# Side-chain swaps in a minibinder against serine acetyltransferase

This site on serine acetyltransferase from Staphylococcus xylosus posed a mixed chemical problem. A binder had to cover a helix whose leucines lay among charged and amide side chains, reach across nonpolar strand residues, and meet a glycine-rich loop that offered backbone groups for hydrogen bonding.

Target sequence: MFKFLKRIKDDVNMVFEQDPAARTTLEVITSYAGVHAVWSHLIAHELYKKKKYVLARLISQVTRFFTGIEIHPGAQIGRRLFIDHGMGVVIGETCRIGDNVTIYQGVTLGGTGKERGKRHPDIGDNVLIAAGAKVLGNITINANVNIGANSVVLNSVPSYSTVVGIPGHIVKQDGRRIGKTFDHRNLPDPIYEQLKELEKQLEKTRNGEIQDDYII

Starting binder, 67 residues in three helices: HMSPEDEQLLGDAEIIRAALKFIQAGGPLERPVAEVFAELFRRIAASGGRFSKLAREALEVLEERAQ

Here is the predicted structure of the unmutated complex.
Amino acid sequence: MFKFLKRIKDDVNMVFEQDPAARTTLEVITSYAGVHAVWSHLIAHELYKKKKYVLARLISQVTRFFTGIEIHPGAQIGRRLFIDHGMGVVIGETCRIGDNVTIYQGVTLGGTGKERGKRHPDIGDNVLIAAGAKVLGNITINANVNIGANSVVLNSVPSYSTVVGIPGHIVKQDGRRIGKTFDHRNLPDPIYEQLKELEKQLEKTRNGEIQDDYII
Amino acid sequence: HMSPEDEQLLGDAEIIRAALKFIQAGGPLERPVAEVFAELFRRIAASGGRFSKLAREALEVLEERAQ
């Protein structure tokens, strides 16, 4: 009980820190869907840990109906998660989310495959994931990373980086801007080499071959 | 220095590669992930570029595995 009440107080204070439009504690408790989704998830996650899977999923789905935010009961969420606006957020079963993370509407933390095991992203402390960004696979977004709106992040990101684009690439690290670096080869046609490789991978996929790395 | 078109093509290749590895990791993709890649493949296929045909074929594989 006290742990849950401490969480509520902490989350209310976090909303006041993050949203200048928030005026009263009652407003936060009654009107912030992102906070409702997180608090409901704490209950669903406890049920999930007790292996009450159907009830946990039911709570998560009812919460999604009312908030537009889908958090799988298995997700492990740290303190002070701020989900701003929130409509269309999806957080997968094996996600681990650290402290002081901010997630905007339309963000997907998605996984590979449907079998049990770690397959969703880990999100470090003090990460910001802007609107519509997709973070996919068993990858790690290290602490103090900013992910730009609508980015599609397919690879792990080191601490103190800013990532943008589709596919995501680092544009700032440790306070320094990073220019795009492209390999200027003397190869006749590097795009042709990529095409050949991908045609081969497609045939392997059609044939049901398992790749060397089960986690992209 | 690469042209903007070549940068886009290399990005398209990375997207297709990632999706194929996700599918090969085992089992159908989660619906939200499949929807992300399907939209990306549709954009690549509609581009008319060098990866358009491959993206269309990859989309077929993705849709079969999501069923």

All structures and outcomes here were computed, and none was checked by experiment. Each round began from the working design, the best one up to that point. Residues numbered up to 67 below are the binder's, and those from 90 upward are the target's.

## Round 1: A18V, E30N and V33N

A18 in binder helix 1 touched target L154. Loop residue E30 hydrogen-bonded to H120 and the G111 backbone, and V33 in helix 2 rested on G110 and L136. Predicted binding was far weaker with the swaps, and they were dropped. No reliable pose emerged, so contacts could not explain the loss or single out a culprit.

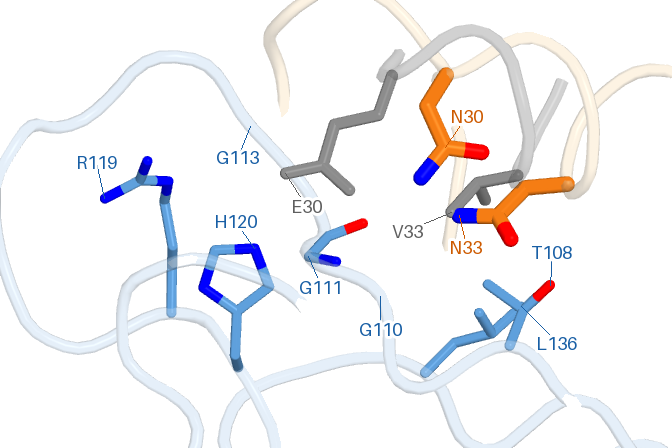
E30N and V33N near target G111, H120 and L136, with old side chains gray, new ones orange and target residues blue. The close-ups each come from a single predicted structure, whose polar contacts are dashed; some don't hold up in repeat predictions, and the text doesn't count them.

## Round 2: F22W

F22 in helix 1 lay against target T112, L136, G137 and I216. The modelled interaction was essentially unchanged, and phenylalanine stayed. Tryptophan kept those partners except I216, suggesting that a larger ring had little to add.

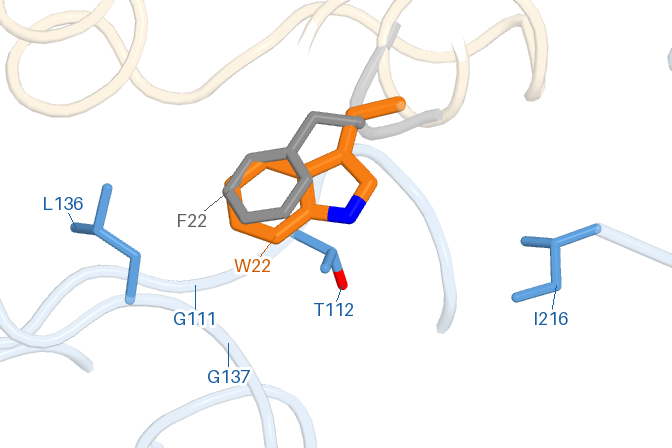
F22W beside target T112, L136, G137 and I216.

## Round 3: K21T

K21 in helix 1 leaned on target I216. The variant was predicted to bind slightly more weakly and was set aside. Threonine hydrogen-bonded to Q201 and touched Y214, but binder F22, P32 and V61 each lost nonpolar contact, which may have outweighed the gains.

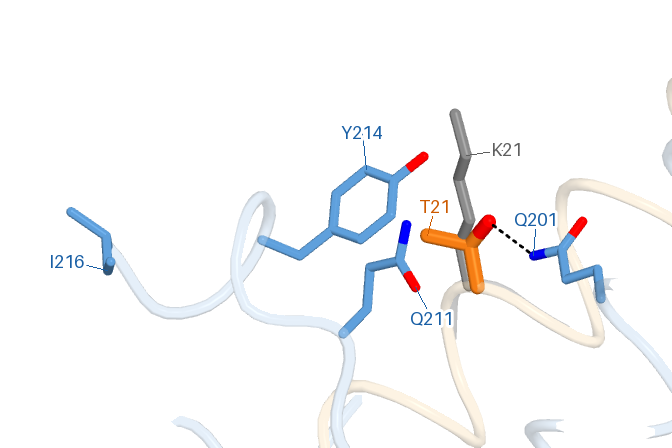
K21T with target Q201, Y214 and I216.

## Round 4: H1Y

The binder's N-terminal H1 only grazed target H184. Predicted binding held level, and the swap was not kept. Tyrosine found no lasting partner, as might be expected at a loose chain end.

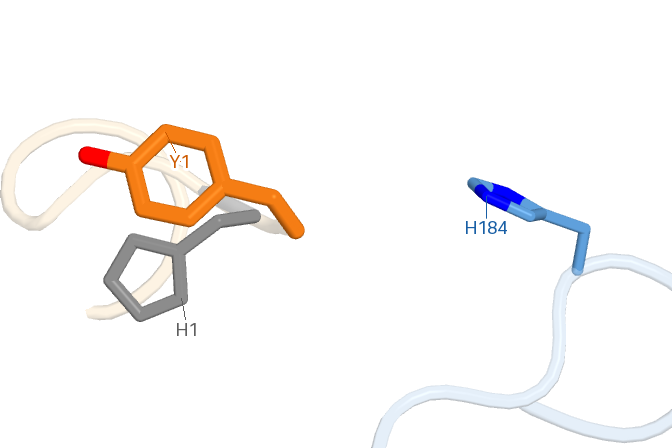
H1Y near target H184.

## Round 5: E30D, V33T and V61L

Loop residue E30 bonded to target H120 and the G111 backbone, V33 touched G110 and L136, and V61 in helix 3 met L202 and R206. The modelled interaction got stronger, and this variant became the working design.

The shorter D30 preserved the glutamate's hydrogen bonds. T33 stayed on L136 while bonding to the G111 backbone, and L61 lay against T205 and R206. Threonine resembles valine in shape but carries a hydroxyl, which plausibly suited this border between a nonpolar strand and exposed backbone. The gain, however, could be credited only to the three swaps together.

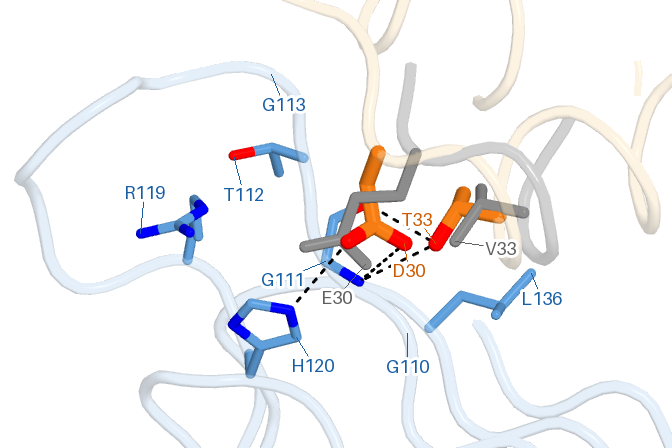
E30D and V33T by target G111, H120 and L136.

## Round 6: E14Q, F51Y and A58I

E14 in helix 1 hydrogen-bonded to target N155 and touched P167. Loop residue F51 nestled among I191, Q194, L195 and L198, while A58 in helix 3 skimmed L202. This combination was predicted to bind far worse and was discarded.

The binder adopted a different pose, with Q14 lacking the N155 bond, Y51 only brushing E199, L202 and R206, and I58 just reaching I216. The lost carboxylate, a hydroxyl in a nonpolar patch or added bulk at position 58 could each have contributed.

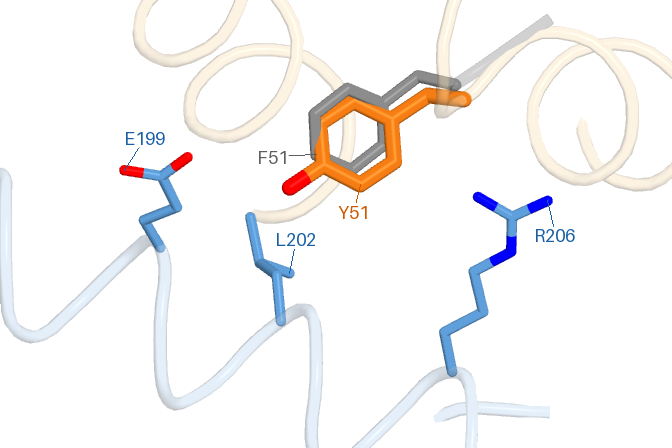
F51Y near target E199, L202 and R206, with the old binder laid onto the new pose.

## Round 7: A25D

A25, in the loop after helix 1, made glancing contact with target G113 and K114. The variant was comparable by the score, so alanine remained. Aspartate settled against G113 but formed no salt bridge with K114, so its charge apparently went unused.

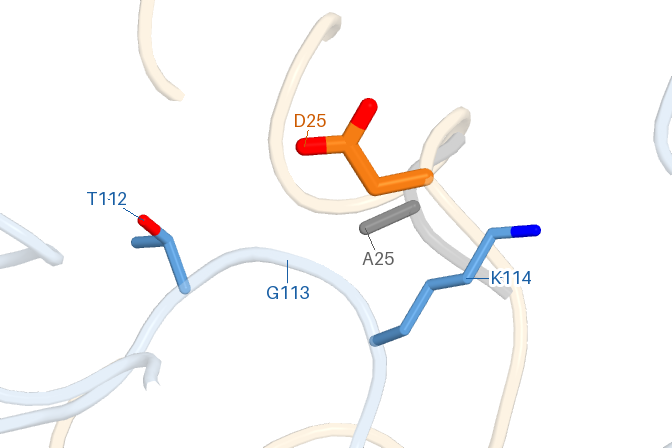
A25D beside target G113 and K114.

## Round 8: E14H

Here E14, the helix 1 partner of target N155 and P167, was replaced alone. Predicted binding was weaker, and glutamate was retained. Histidine still touched P167 but lost the N155 hydrogen bond, a likely cause of the decline. The salt bridges from binder E7 to K180 and from R17 to E197 also disappeared.

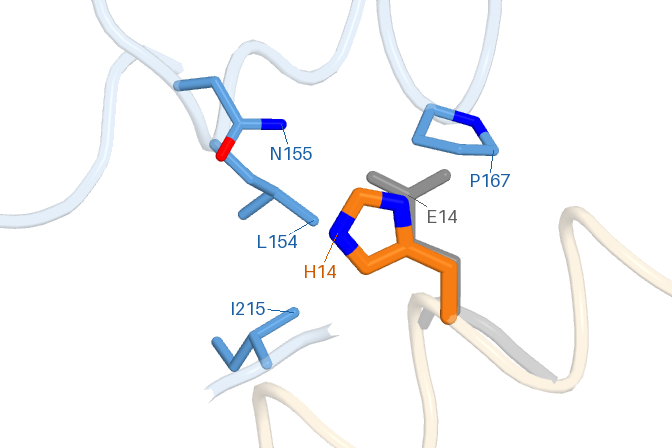
E14H with target N155 and P167.

## Round 9: D6N, L10I and L40Y

D6 and L10 in helix 1 both touched target I191, and L40 in helix 2 sat on V152. The modelled interaction got much weaker, and none of the swaps was kept.

I10 held on to I191 while N6 nearly let go, and Y40 contacted V152 and I166. Elsewhere, binder E14 lost its bond to N155, and R17 its bonds to Q194 and E197. The bulky tyrosine or the β-branched isoleucine may have shifted helix 1, but no swap was tested separately.

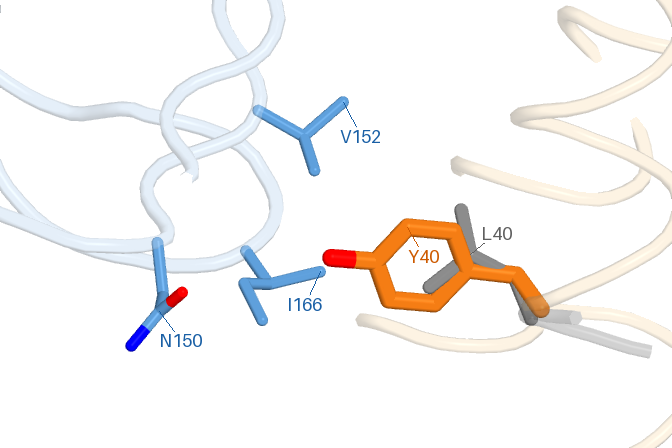
L40Y against target V152 and I166.

## Round 10: A25W

Loop residue A25, lightly touching target G113 and K114, was given a large aromatic side chain. The variant was predicted to bind about as well and was not adopted. Tryptophan spread over G113, K114 and E115, but covering this polar loop probably buried little hydrophobic surface.

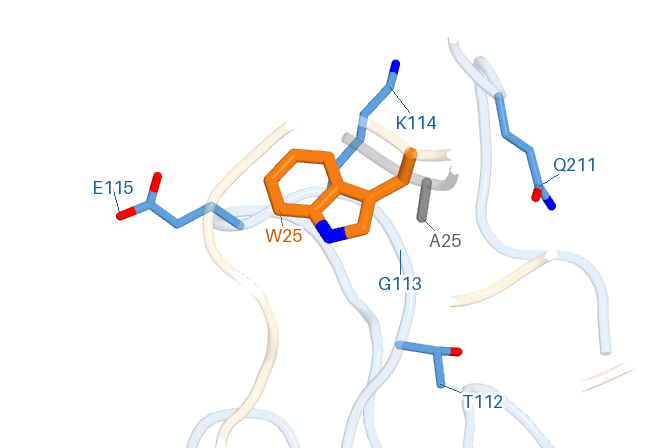
W25 from the A25W swap along target G113, K114 and E115.

## Round 11: D6E, A25N and L29I

D6 in helix 1 rested on target I191. In the binder's loop, A25 skimmed G113 and K114, and L29 had no stable partner. Predicted binding hardly moved, leaving the working design as it was. N25 formed a backbone-to-backbone hydrogen bond with K114, E6 scarcely reached I191, and I29 stayed unengaged. Small gains and losses may have cancelled.

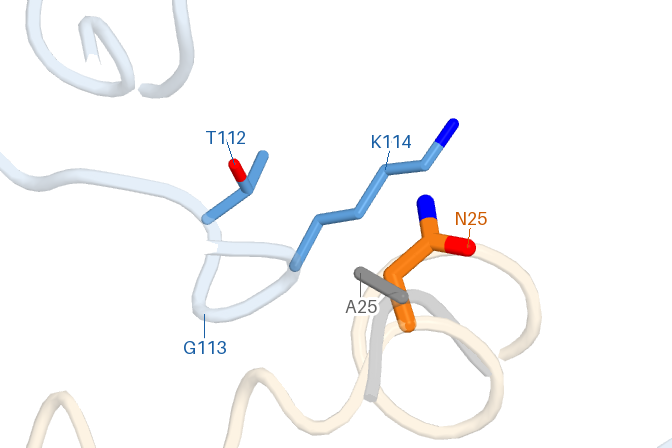
A25N next to target G113 and K114.

## Round 12: P28H

Loop residue P28 just brushed target E115. The swap made no real difference to the modelled interaction, and proline stayed. Histidine only grazed G113 and K114, suggesting a position too peripheral to matter much.

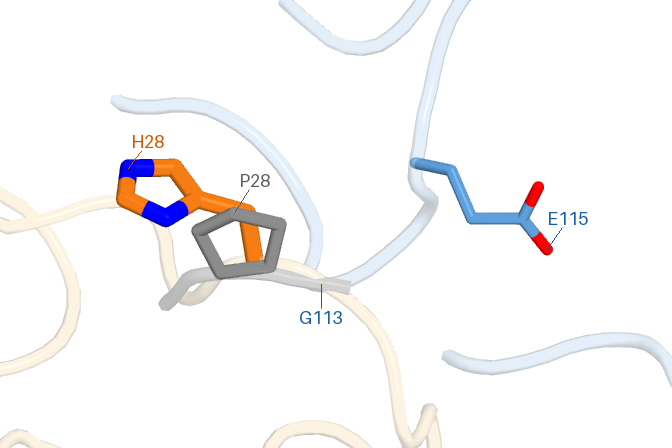
P28H near target G113 and E115.

## Round 13: D6E, Q24R and D30E

D6 touched target I191, and Q24, at the end of helix 1, hydrogen-bonded to T205 and the E209 backbone. Loop residue D30 bonded to G111 and H120. The variant was about equal by the score and was not carried forward.

E6 loosened from I191. R24 lay on K204 and T205, close to the lysine's like charge, while E30 kept the H120 bond and added a salt bridge to R119 and a backbone bond to T112. Repulsion may have offset the new bonds, though the individual effects could not be separated.

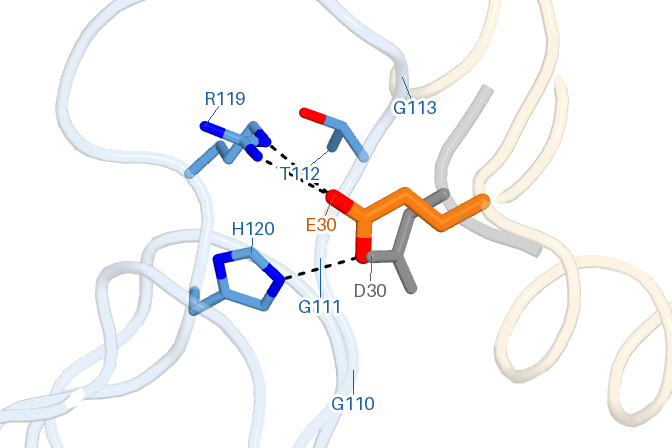
D30E among target G111, T112, R119 and H120.

## Round 14: E14W

E14 in helix 1, bonded to target N155 and resting on P167, was exchanged for tryptophan. The result was far inferior by the score and was rejected. W14 left both partners and merely brushed F182 and D183. The indole probably could neither fit the glutamate's place nor substitute for it as a hydrogen-bond acceptor.

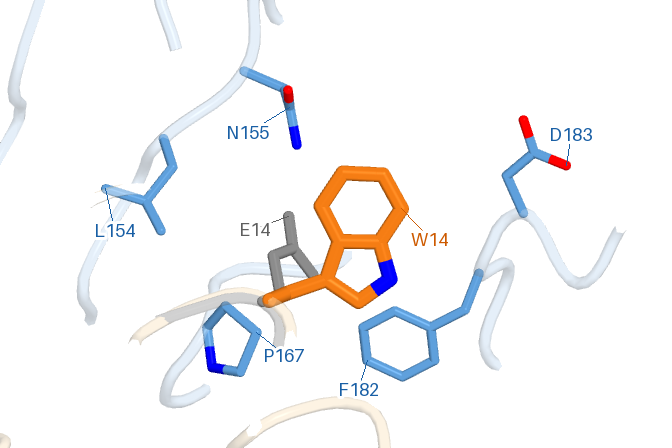
E14W with target N155, P167, F182 and D183.

## Round 15: Q24R

Q24 in helix 1 bonded to target T205 and the E209 backbone and also touched Q211. With this swap alone, the binder was predicted to bind slightly more tightly, and it became the working design.

R24 hydrogen-bonded to Q201, T205 and Q211 and lay along K204, E209 and I210. Arginine's reach and hydrogen-bond donors likely suited the polar end of the target helix. This network had not formed in round 13, so the benefit seemed to depend on context.

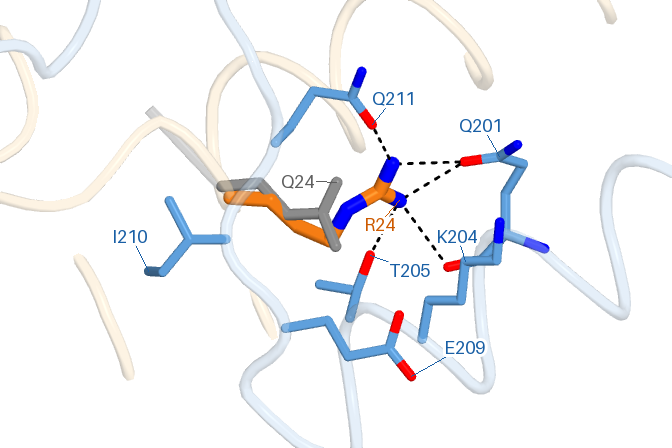
Q24R among target Q201, K204, T205 and Q211.

## Round 16: F41L

F41 in helix 2 had no persistent contact with the target. Predicted binding became slightly stronger, and the swap was kept. Leucine made no steady contact either, while binder E7 gained packing against K180 and L54 lost it against L202. These changes did not clearly explain the gain, which may have reflected packing within the binder.

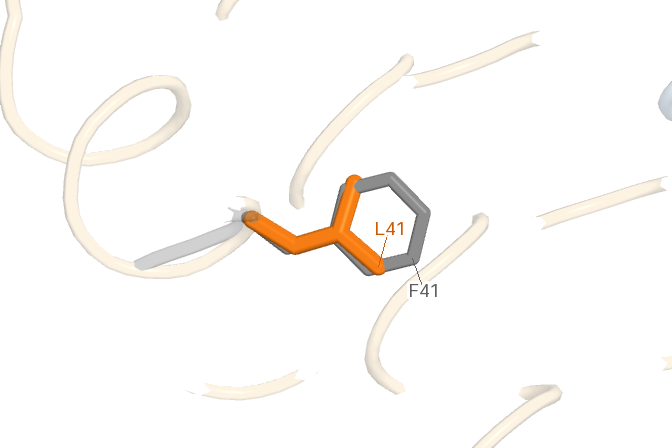
F41L, with no target residue close enough to be drawn.

## The final design

The best design carried Q24R, E30D, V33T, F41L and V61L, and was predicted to bind far better than the starting one, with a confidently modelled interface.

Final sequence: HMSPEDEQLLGDAEIIRAALKFIRAGGPLDRPTAEVFAELLRRIAASGGRFSKLAREALELLEERAQ

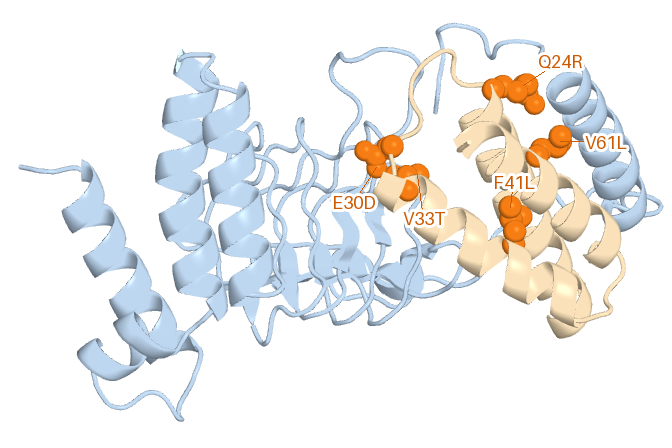
The final complex, with the target pale blue, the binder pale orange and side chains changed from the start as orange spheres.

## What this target wants from a binder

The predictions favored a design with a nonpolar face along target I191, L195, L198 and L202, supplied by binder L9, L10, I16, L20, F51, L54 and L61. Binder V36, F37 and L40 covered the strand patch around L136 and V152. Most of these positions were never varied, so their roles rested on modelled contacts.

Around that core, the predictions favored well-placed polar groups. Glutamate at position 14 had the clearest support, since losing its bond to N155 consistently accompanied weaker predicted binding. An acid at position 30 and threonine at 33 engaged the glycine-rich loop, although they were tested only in combinations. Arginine at 24 and leucine at 41 each helped slightly. The salt bridge from binder R17 to target E197 appeared dispensable, as it vanished in neutral and improved variants too.

The predictions argued against histidine or tryptophan at position 14, mildly against threonine at 21, and strongly against the combinations in rounds 1, 6 and 9. The swaps tried at positions 1, 22, 25 and 28 brought no clear benefit, even when they added contact.